Mutations in a nanobody designed against a BclA C-terminal domain

The site on this target, a BclA C-terminal domain-containing protein, posed a mixed chemical problem. It consisted mostly of β-strands, on which aliphatic and aromatic side chains lay among threonines and charged residues. A binder had to cover the nonpolar patches while accommodating polar groups that are costly to remove from water.

Target sequence, possibly one domain of the protein: MSRSAIYTANTTPTALAVGSIIPVGTTVRRFGKCIRQDGNTITLAGPGYYLVNASATVAPTAAGTVSVTGQKDGVAVIGATAAATTTVAAESANLSLDFIVRNVGCGSSILSFALGGAESTVSNLAVTVTKL

Starting nanobody (VHH): QVQLVESGGGLVQAGGSLRLSCAASGFTYPPNFMAWYRQAPGKEREWVAAIIISTGGTRYADSVKGRFTISRDNAKNTVYLQMNSLKPEDTAVYYCNVLVLSASGEFYDYWGQGTQVTVSA

Computed backbone of the complex, before any changes:
Amino acid sequence: MSRSAIYTANTTPTALAVGSIIPVGTTVRRFGKCIRQDGNTITLAGPGYYLVNASATVAPTAAGTVSVTGQKDGVAVIGATAAATTTVAAESANLSLDFIVRNVGCGSSILSFALGGAESTVSNLAVTVTKL
Amino acid sequence: QVQLVESGGGLVQAGGSLRLSCAASGFTYPPNFMAWYRQAPGKEREWVAAIIISTGGTRYADSVKGRFTISRDNAKNTVYLQMNSLKPEDTAVYYCNVLVLSASGEFYDYWGQGTQVTVSA
Repeated sequence: MSRSAIYTANTTPTALAVGSIIPVGTTVRRFGKCIRQDGNTITLAGPGYYLVNASATVAPTAAGTVSVTGQKDGVAVIGATAAATTTVAAESANLSLDFIVRNVGCGSSILSFALGGAESTVSNLAVTVTKL
Repeated sequence: QVQLVESGGGLVQAGGSLRLSCAASGFTYPPNFMAWYRQAPGKEREWVAAIIISTGGTRYADSVKGRFTISRDNAKNTVYLQMNSLKPEDTAVYYCNVLVLSASGEFYDYWGQGTQVTVSA
């Protein structure tokens, strides 16, 4: 049975407000048909467990706490928030996420990543998704 | 050359326990995760448990939560599946799986040959 998986990467520095969806960028590699990029988000087609790995480089405009949250259909996934506190304006922080999205029905779910805490420049977002 | 070798399968009564092992070798890059799958006769292969190499985090399918524990021996690249409170429904061939994401973004998906677990009523 062939694996469905995707690797997306966004390396374009992007200034974002709190609550904004961080664009997932460009599909670097895709296997199978169950996982695809749709613009700024990733679509998970069909029932099953989806393992999500993400890393982001964020630089809040002012010193403070910045976060990235993984979301399923716009709702935060339990435990899918990474955060860091910076002490100097425009200081970069690296955030990493590992979590599961489970679809139980026949339809699709939308995976997205939301910026929280502080407005920031996001200079990198790398995402892998693997259907288990 | 990548090799995955499962062991520890067998026949056990319902309510019993087994411990499966998967010895992994020959990888050029660290695995993204190591996992157990199972396939019962006439059914599709299904995911059972995974351990995420970068964090050590463990994840489980709903049907095995609380009964199965995945773990890893860091020194030997060996993954274990401790299966407790076994049910006849757990009867399947259990497969070890390793996924590697290379530095160039390639996915490499490796599978073992499987080990039979049979749980009698």

All structures and binding outcomes described here were computed, and none was measured. Residues were numbered sequentially along each chain, without an antibody numbering scheme. Each variant was made from, and compared with, the best design so far, called the incumbent. Every mutation was in the binder.

Variant 1. The binder was changed by Leu101→Ala and Phe107→Arg, both in CDR3, and a large impairment of binding was predicted. Phe107 had rested against target Ala5, Ile6, Tyr7 and Phe31, whereas Leu101 had only grazed target Tyr7 and Thr128. The variant could not be placed reliably on the target. A charge probably suited the nonpolar patch poorly, although either mutation could have been responsible.

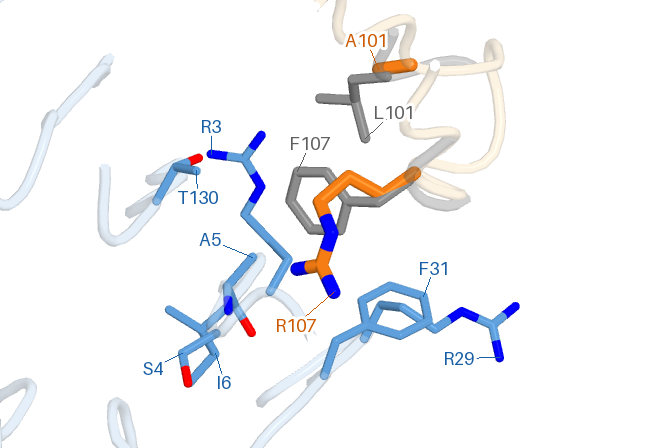
Leu101→Ala and Phe107→Arg on the incumbent's pose near target Ala5, Ile6 and Phe31, with old side chains gray, new ones orange and target residues blue. In every panel, a dashed line is a polar contact in that particular model; the text follows the consensus of the predictions, so the two can differ.

Variant 2. Against the target, the variant carrying Leu99→Lys and Phe107→Arg was predicted to perform far worse than the incumbent. Leu99, in CDR3, had lain against target Thr130. No dependable complex emerged. Both mutations exchanged nonpolar contacts for positive charge near an already basic part of the target, a plausible but untested explanation.

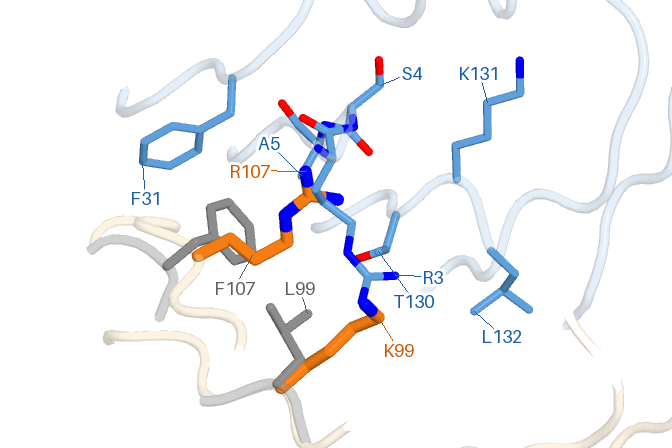
Leu99→Lys and Phe107→Arg on the incumbent's pose near target Arg3, Phe31 and Thr130.

Variant 3. With Phe107→Val alone, predicted binding suffered severely, and the binder's position became uncertain. Valine was still hydrophobic, but presumably too short to span the patch from target Ala5 to Phe31 as the phenyl ring had.

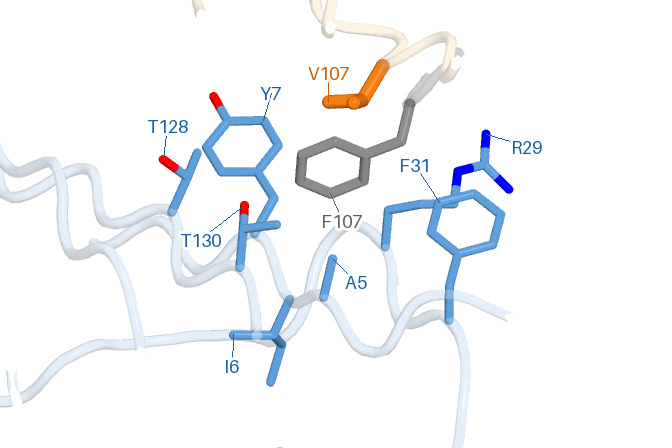
Phe107→Val on the incumbent's pose near target Ala5, Ile6, Tyr7 and Phe31.

Variant 4. Ile52→Arg was introduced in CDR2, and what followed was a large predicted impairment. Ile52 had contacted target Leu51 and Asp98. Arginine might in principle have paired with the aspartate, but no convincing binding geometry was found. A long, charged side chain probably fitted badly beside target Leu51.

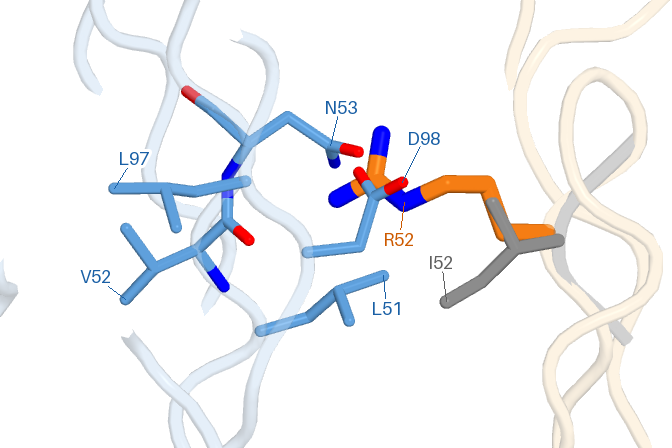
Ile52→Arg on the incumbent's pose near target Leu51, Asn53 and Asp98.

Variant 5. The variant combining Leu101→Phe and Asp109→Phe performed far worse than the incumbent in the prediction, which left its orientation unresolved. Asp109, in CDR3, had formed a salt bridge with target Arg3 that phenylalanine could not replace. That loss could not be separated from the added bulk at position 101.

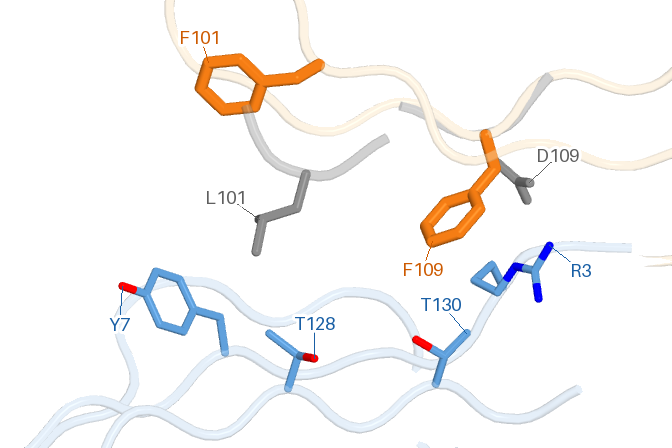
Leu101→Phe and Asp109→Phe on the incumbent's pose near target Arg3, Tyr7 and Thr128.

Variant 6. Under Phe33→Ser and Leu99→Arg, modelled binding suffered greatly. Phe33, in CDR1, had covered target Leu51, Thr130 and Leu132, with Leu99 also meeting Thr130. The variant had no reliable fit. A small hydroxyl side chain and a cation together probably left this largely nonpolar surface poorly covered.

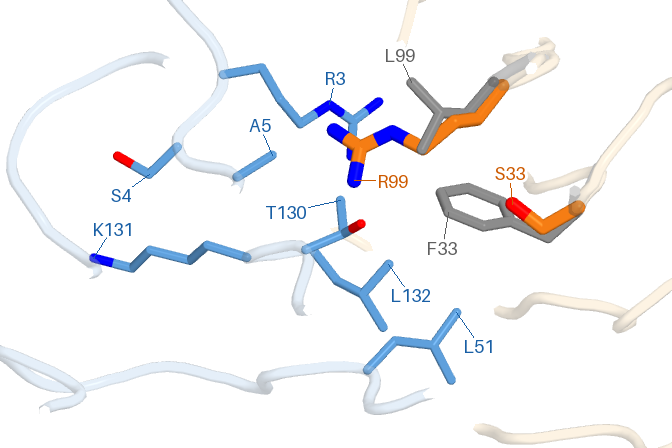
Phe33→Ser and Leu99→Arg on the incumbent's pose near target Leu51, Thr130 and Leu132.

Variant 7. The binder received Glu106→Tyr and Phe107→Leu in CDR3, and the computed result was a large impairment, with no trustworthy complex. The pair removed both the Glu106 salt bridge to target Arg29 and the ring beside target Tyr7 and Phe31. Whether leucine alone would have been tolerated remained unknown.

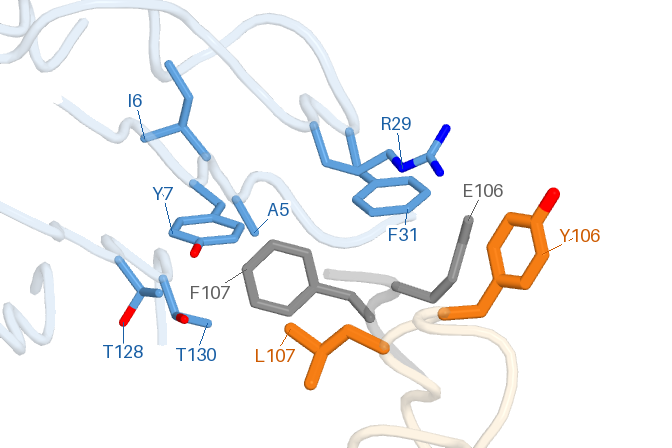
Glu106→Tyr and Phe107→Leu on the incumbent's pose near target Tyr7, Arg29 and Phe31.

Variant 8. The variant with Ile52→Asn and Asn97→Ser was expected to perform far worse than the incumbent. Asn97, in CDR3, had hydrogen-bonded to target Arg3, and Ile52 had offered a nonpolar surface to target Leu51. The new contacts could not be established. A polar amide beside the leucine may have contributed, but so may the shorter side chain at 97.

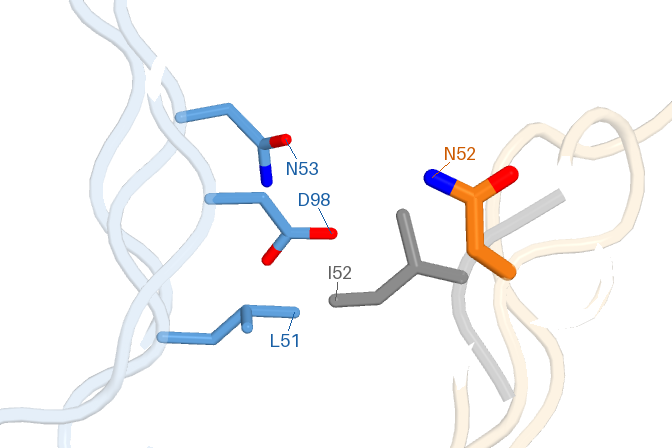
Ile52→Asn near target Leu51, Asn53 and Asp98.

Variant 9. With Leu101→Gln, predicted binding suffered severely, and no credible placement remained. The leucine's marginal contact with target Tyr7 and Thr128 did not explain so large an effect; it may instead have supported the shape of CDR3. This result also meant that position 101 could have contributed to the outcomes of variants 1 and 5.

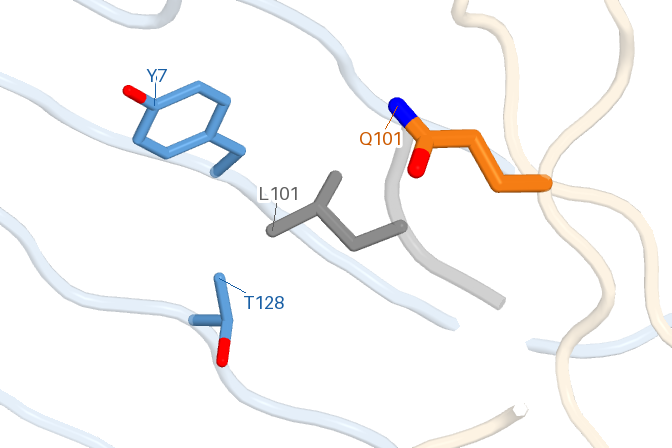
Leu101→Gln on the incumbent's pose near target Tyr7 and Thr128.

Variant 10. The binder was altered by Ile52→Phe and Ser102→Thr, and a large impairment was again predicted. Ser102, in CDR3, had made no persistent target contact, and the variant's binding mode was unresolved. Together with the arginine and asparagine variants, this suggested that the space beside target Leu51 favored a compact aliphatic residue, although Ser102→Thr was not excluded as a cause.

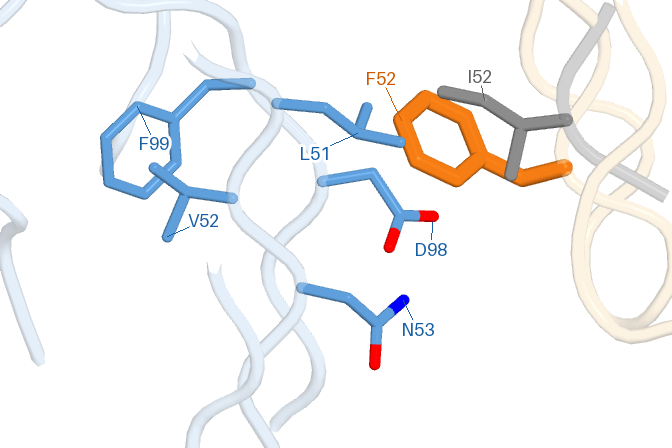
Ile52→Phe near target Leu51, Asn53, Asp98 and Phe99.

Variant 11. Against the target, the variant carrying Asn32→Tyr in CDR1 and Thr55→Ser in CDR2 was predicted to perform better than the incumbent. Asn32 had lacked a lasting contact, whereas Tyr32 lay against target Thr128. Position 55 only brushed target Asp98 before and after, and Ile52 lost its contact with that aspartate. The added ring was the likelier source of the gain, but neither mutation was tested alone. Both were carried forward in the new incumbent.

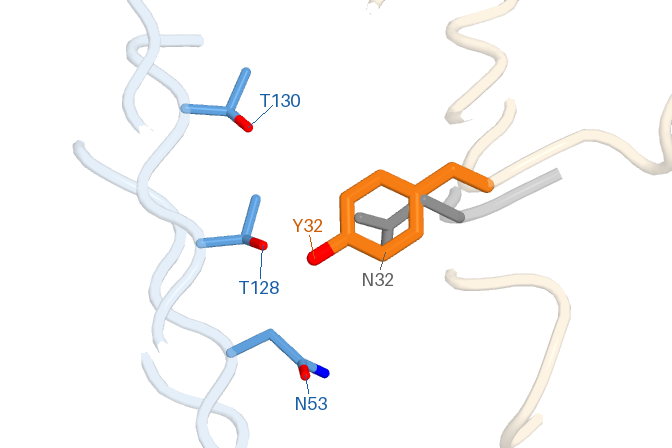
Asn32→Tyr near target Asn53, Thr128 and Thr130.

Variant 12. With Glu106→Tyr, now made alone, modelled binding suffered greatly. Glu106 had both leaned against target Arg29 and paired with its charge. Tyrosine can stack on arginine, but no reliable complex formed, suggesting that the negative charge mattered.

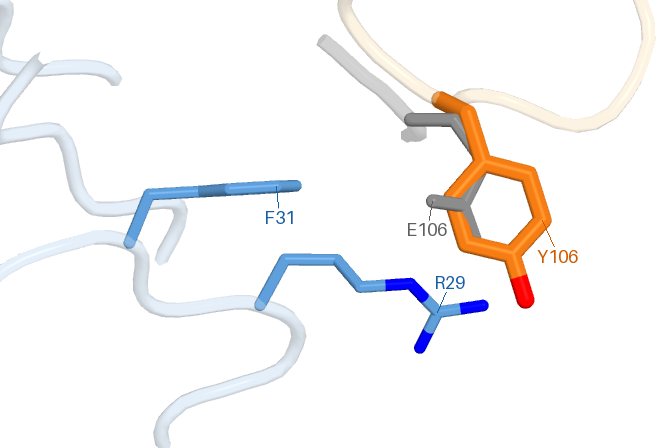
Glu106→Tyr on the incumbent's pose near target Arg29 and Phe31.

Variant 13. Asp109→Pro was introduced, and what followed was a large predicted impairment, with the binder's placement in doubt. Asp109 had been in close contact with target Arg3 and had formed a salt bridge to it. Proline removed the carboxylate and may also have distorted the CDR3 backbone.

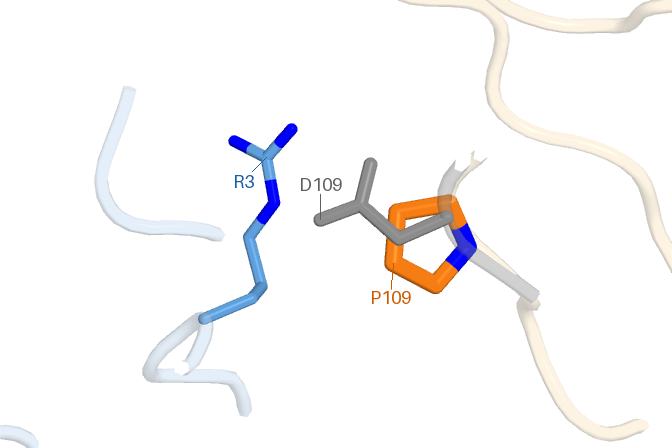
Asp109→Pro on the incumbent's pose near target Arg3.

Variant 14. The Glu106→Trp variant was computed to perform far worse than the incumbent and yielded no dependable geometry. Like tyrosine, the larger indole ring apparently could not substitute for the salt bridge to target Arg29, even with target Phe31 nearby.

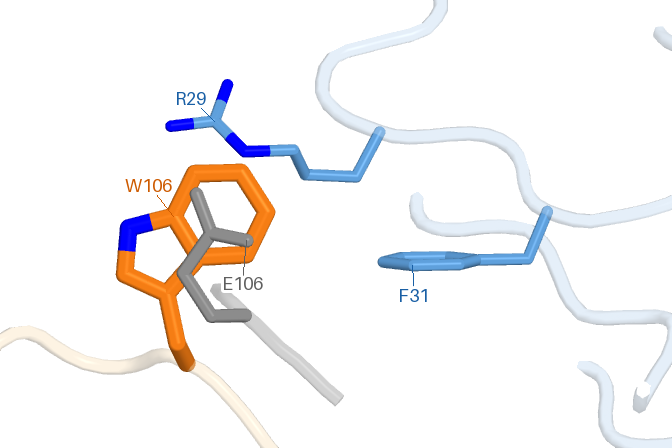
Glu106→Trp on the incumbent's pose near target Arg29 and Phe31.

Variant 15. Under Ala103→Pro and Asp109→Gln, predicted binding suffered severely, and the complex was poorly defined. Ala103, in CDR3, had not consistently touched the target. Glutamine was polar but lacked the charge that Asp109 had presented to target Arg3. That loss was common to every replacement of Asp109, although the proline could also have disturbed the loop.

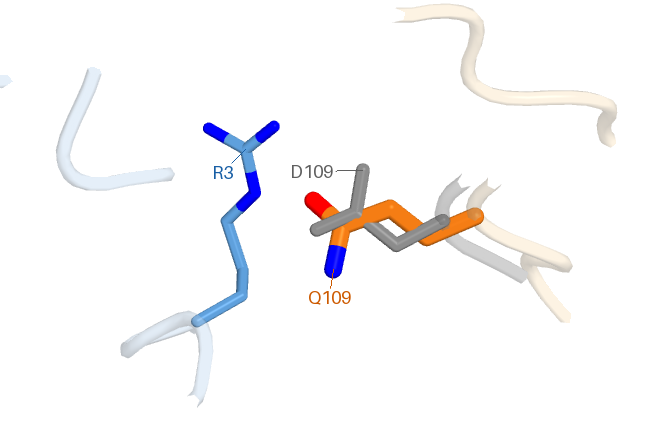
Asp109→Gln on the incumbent's pose near target Arg3.

Variant 16. The binder was changed by Leu99→Phe, and an enhancement of binding was predicted. Leucine had contacted only target Thr130; phenylalanine kept that contact and also reached target Arg3. Relative to the incumbent, binder Phe107 gained contacts with target Ile6 and Arg29, while framework Asp62 lost its packing against target Arg102. An uncharged ring probably suited the flat guanidinium group of Arg3, which the earlier lysine and arginine would have tended to repel. This variant became the incumbent.

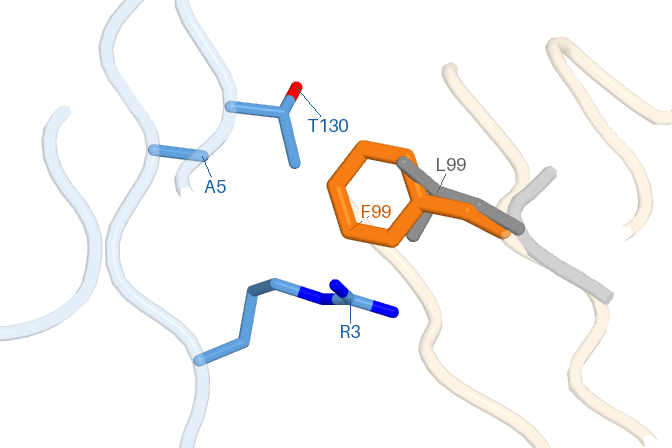
Leu99→Phe near target Arg3, Ala5 and Thr130.

Variant 17. Against the target, the Asn97→Ser variant was predicted to perform far worse than the incumbent. Serine nevertheless kept the hydrogen bond to target Arg3. Elsewhere, binder Ile52 lost contact with target Leu51, and Asp62 again packed against target Arg102. The shorter side chain may have shifted the binder, but these changes did not clearly account for the size of the decline.

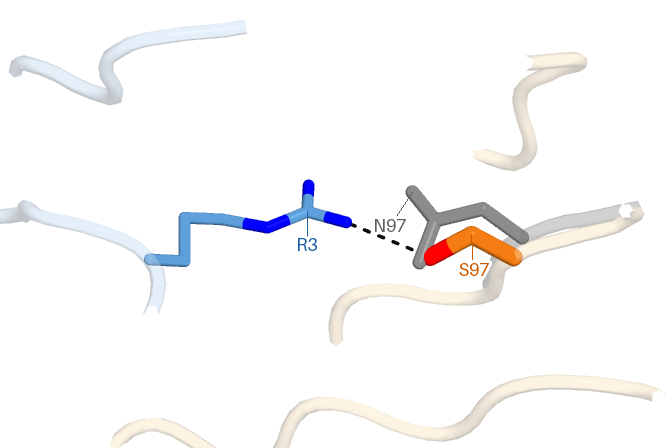
Asn97→Ser near target Arg3.

Variant 18. With Phe33→Tyr and Arg59→Lys, predicted binding suffered. Tyr33 retained the contacts with target Leu51, Thr130 and Leu132 and added a hydrogen bond to target Arg3. Lys59, in CDR2, preserved arginine's salt bridge to target Asp98, its hydrogen bond to that residue's backbone and its contact with target Ile100, and also packed against Asp98. Binder Asp109, however, no longer packed against Arg3. The new hydroxyl may have disturbed the arrangement around Arg3, but the two mutations were not separated, and neither was kept.

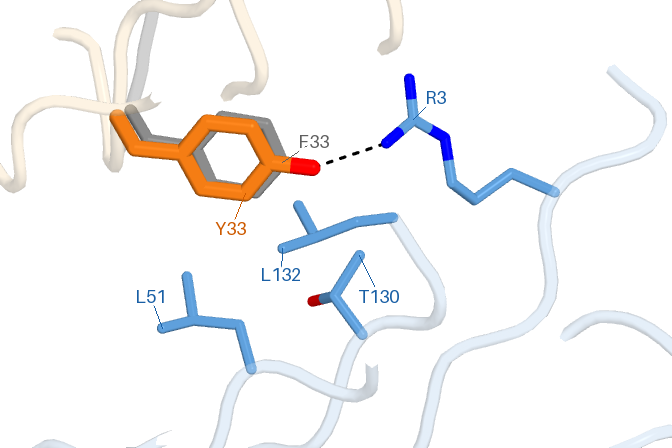
Phe33→Tyr near target Arg3, Leu51, Thr130 and Leu132.

The best design overall was variant 16, carrying Asn32→Tyr, Thr55→Ser and Leu99→Phe. It was predicted to bind far better than the starting nanobody, with moderate confidence in the modelled interface.

Final sequence: QVQLVESGGGLVQAGGSLRLSCAASGFTYPPYFMAWYRQAPGKEREWVAAIIISSGGTRYADSVKGRFTISRDNAKNTVYLQMNSLKPEDTAVYYCNVFVLSASGEFYDYWGQGTQVTVSA

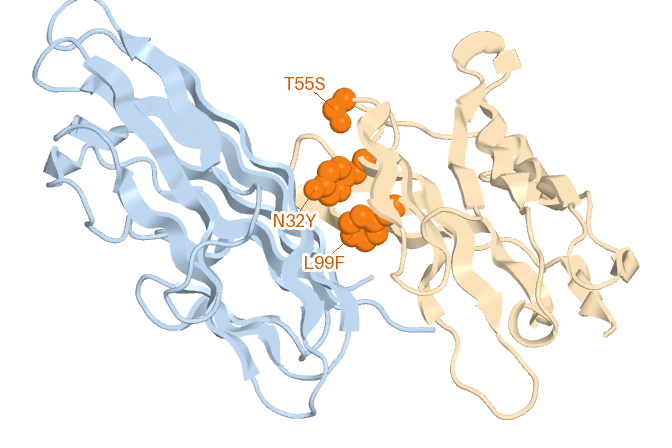
The final complex, with the target pale blue, the binder pale orange and side chains differing from the start shown as orange spheres.

The predictions favored a binder that laid aromatic rings over the target's strands and matched the charges around them. Binder Phe107 covered target Ala5, Ile6, Tyr7, Arg29 and Phe31, and binder Phe33 covered Leu51, Thr130 and Leu132. Binder Phe99 bridged target Arg3 and Thr130, while Tyr32 extended the interface to target Asn53 and Thr128. A compact aliphatic side chain, as in Ile52, appeared to suit target Leu51.

Acidic residues were favored at binder positions 106 and 109, facing target Arg29 and Arg3, as was asparagine at 97, also facing Arg3. Binder Arg59 paired with target Asp98. The framework supplied further contacts that were never varied, including Tyr37 with target Arg3, Trp47 with Tyr49, Ile100 and Leu132, and Asp62 with Tyr49 and Arg102.

The predictions disfavored neutralizing Glu106 or Asp109, shrinking Phe107 or Asn97, and placing arginine at 52. With less certainty, since the mutations came in pairs, they argued against positive charge at 99 or 107 and against replacing Phe33. They also favored keeping Leu101, despite its slight contact with the target.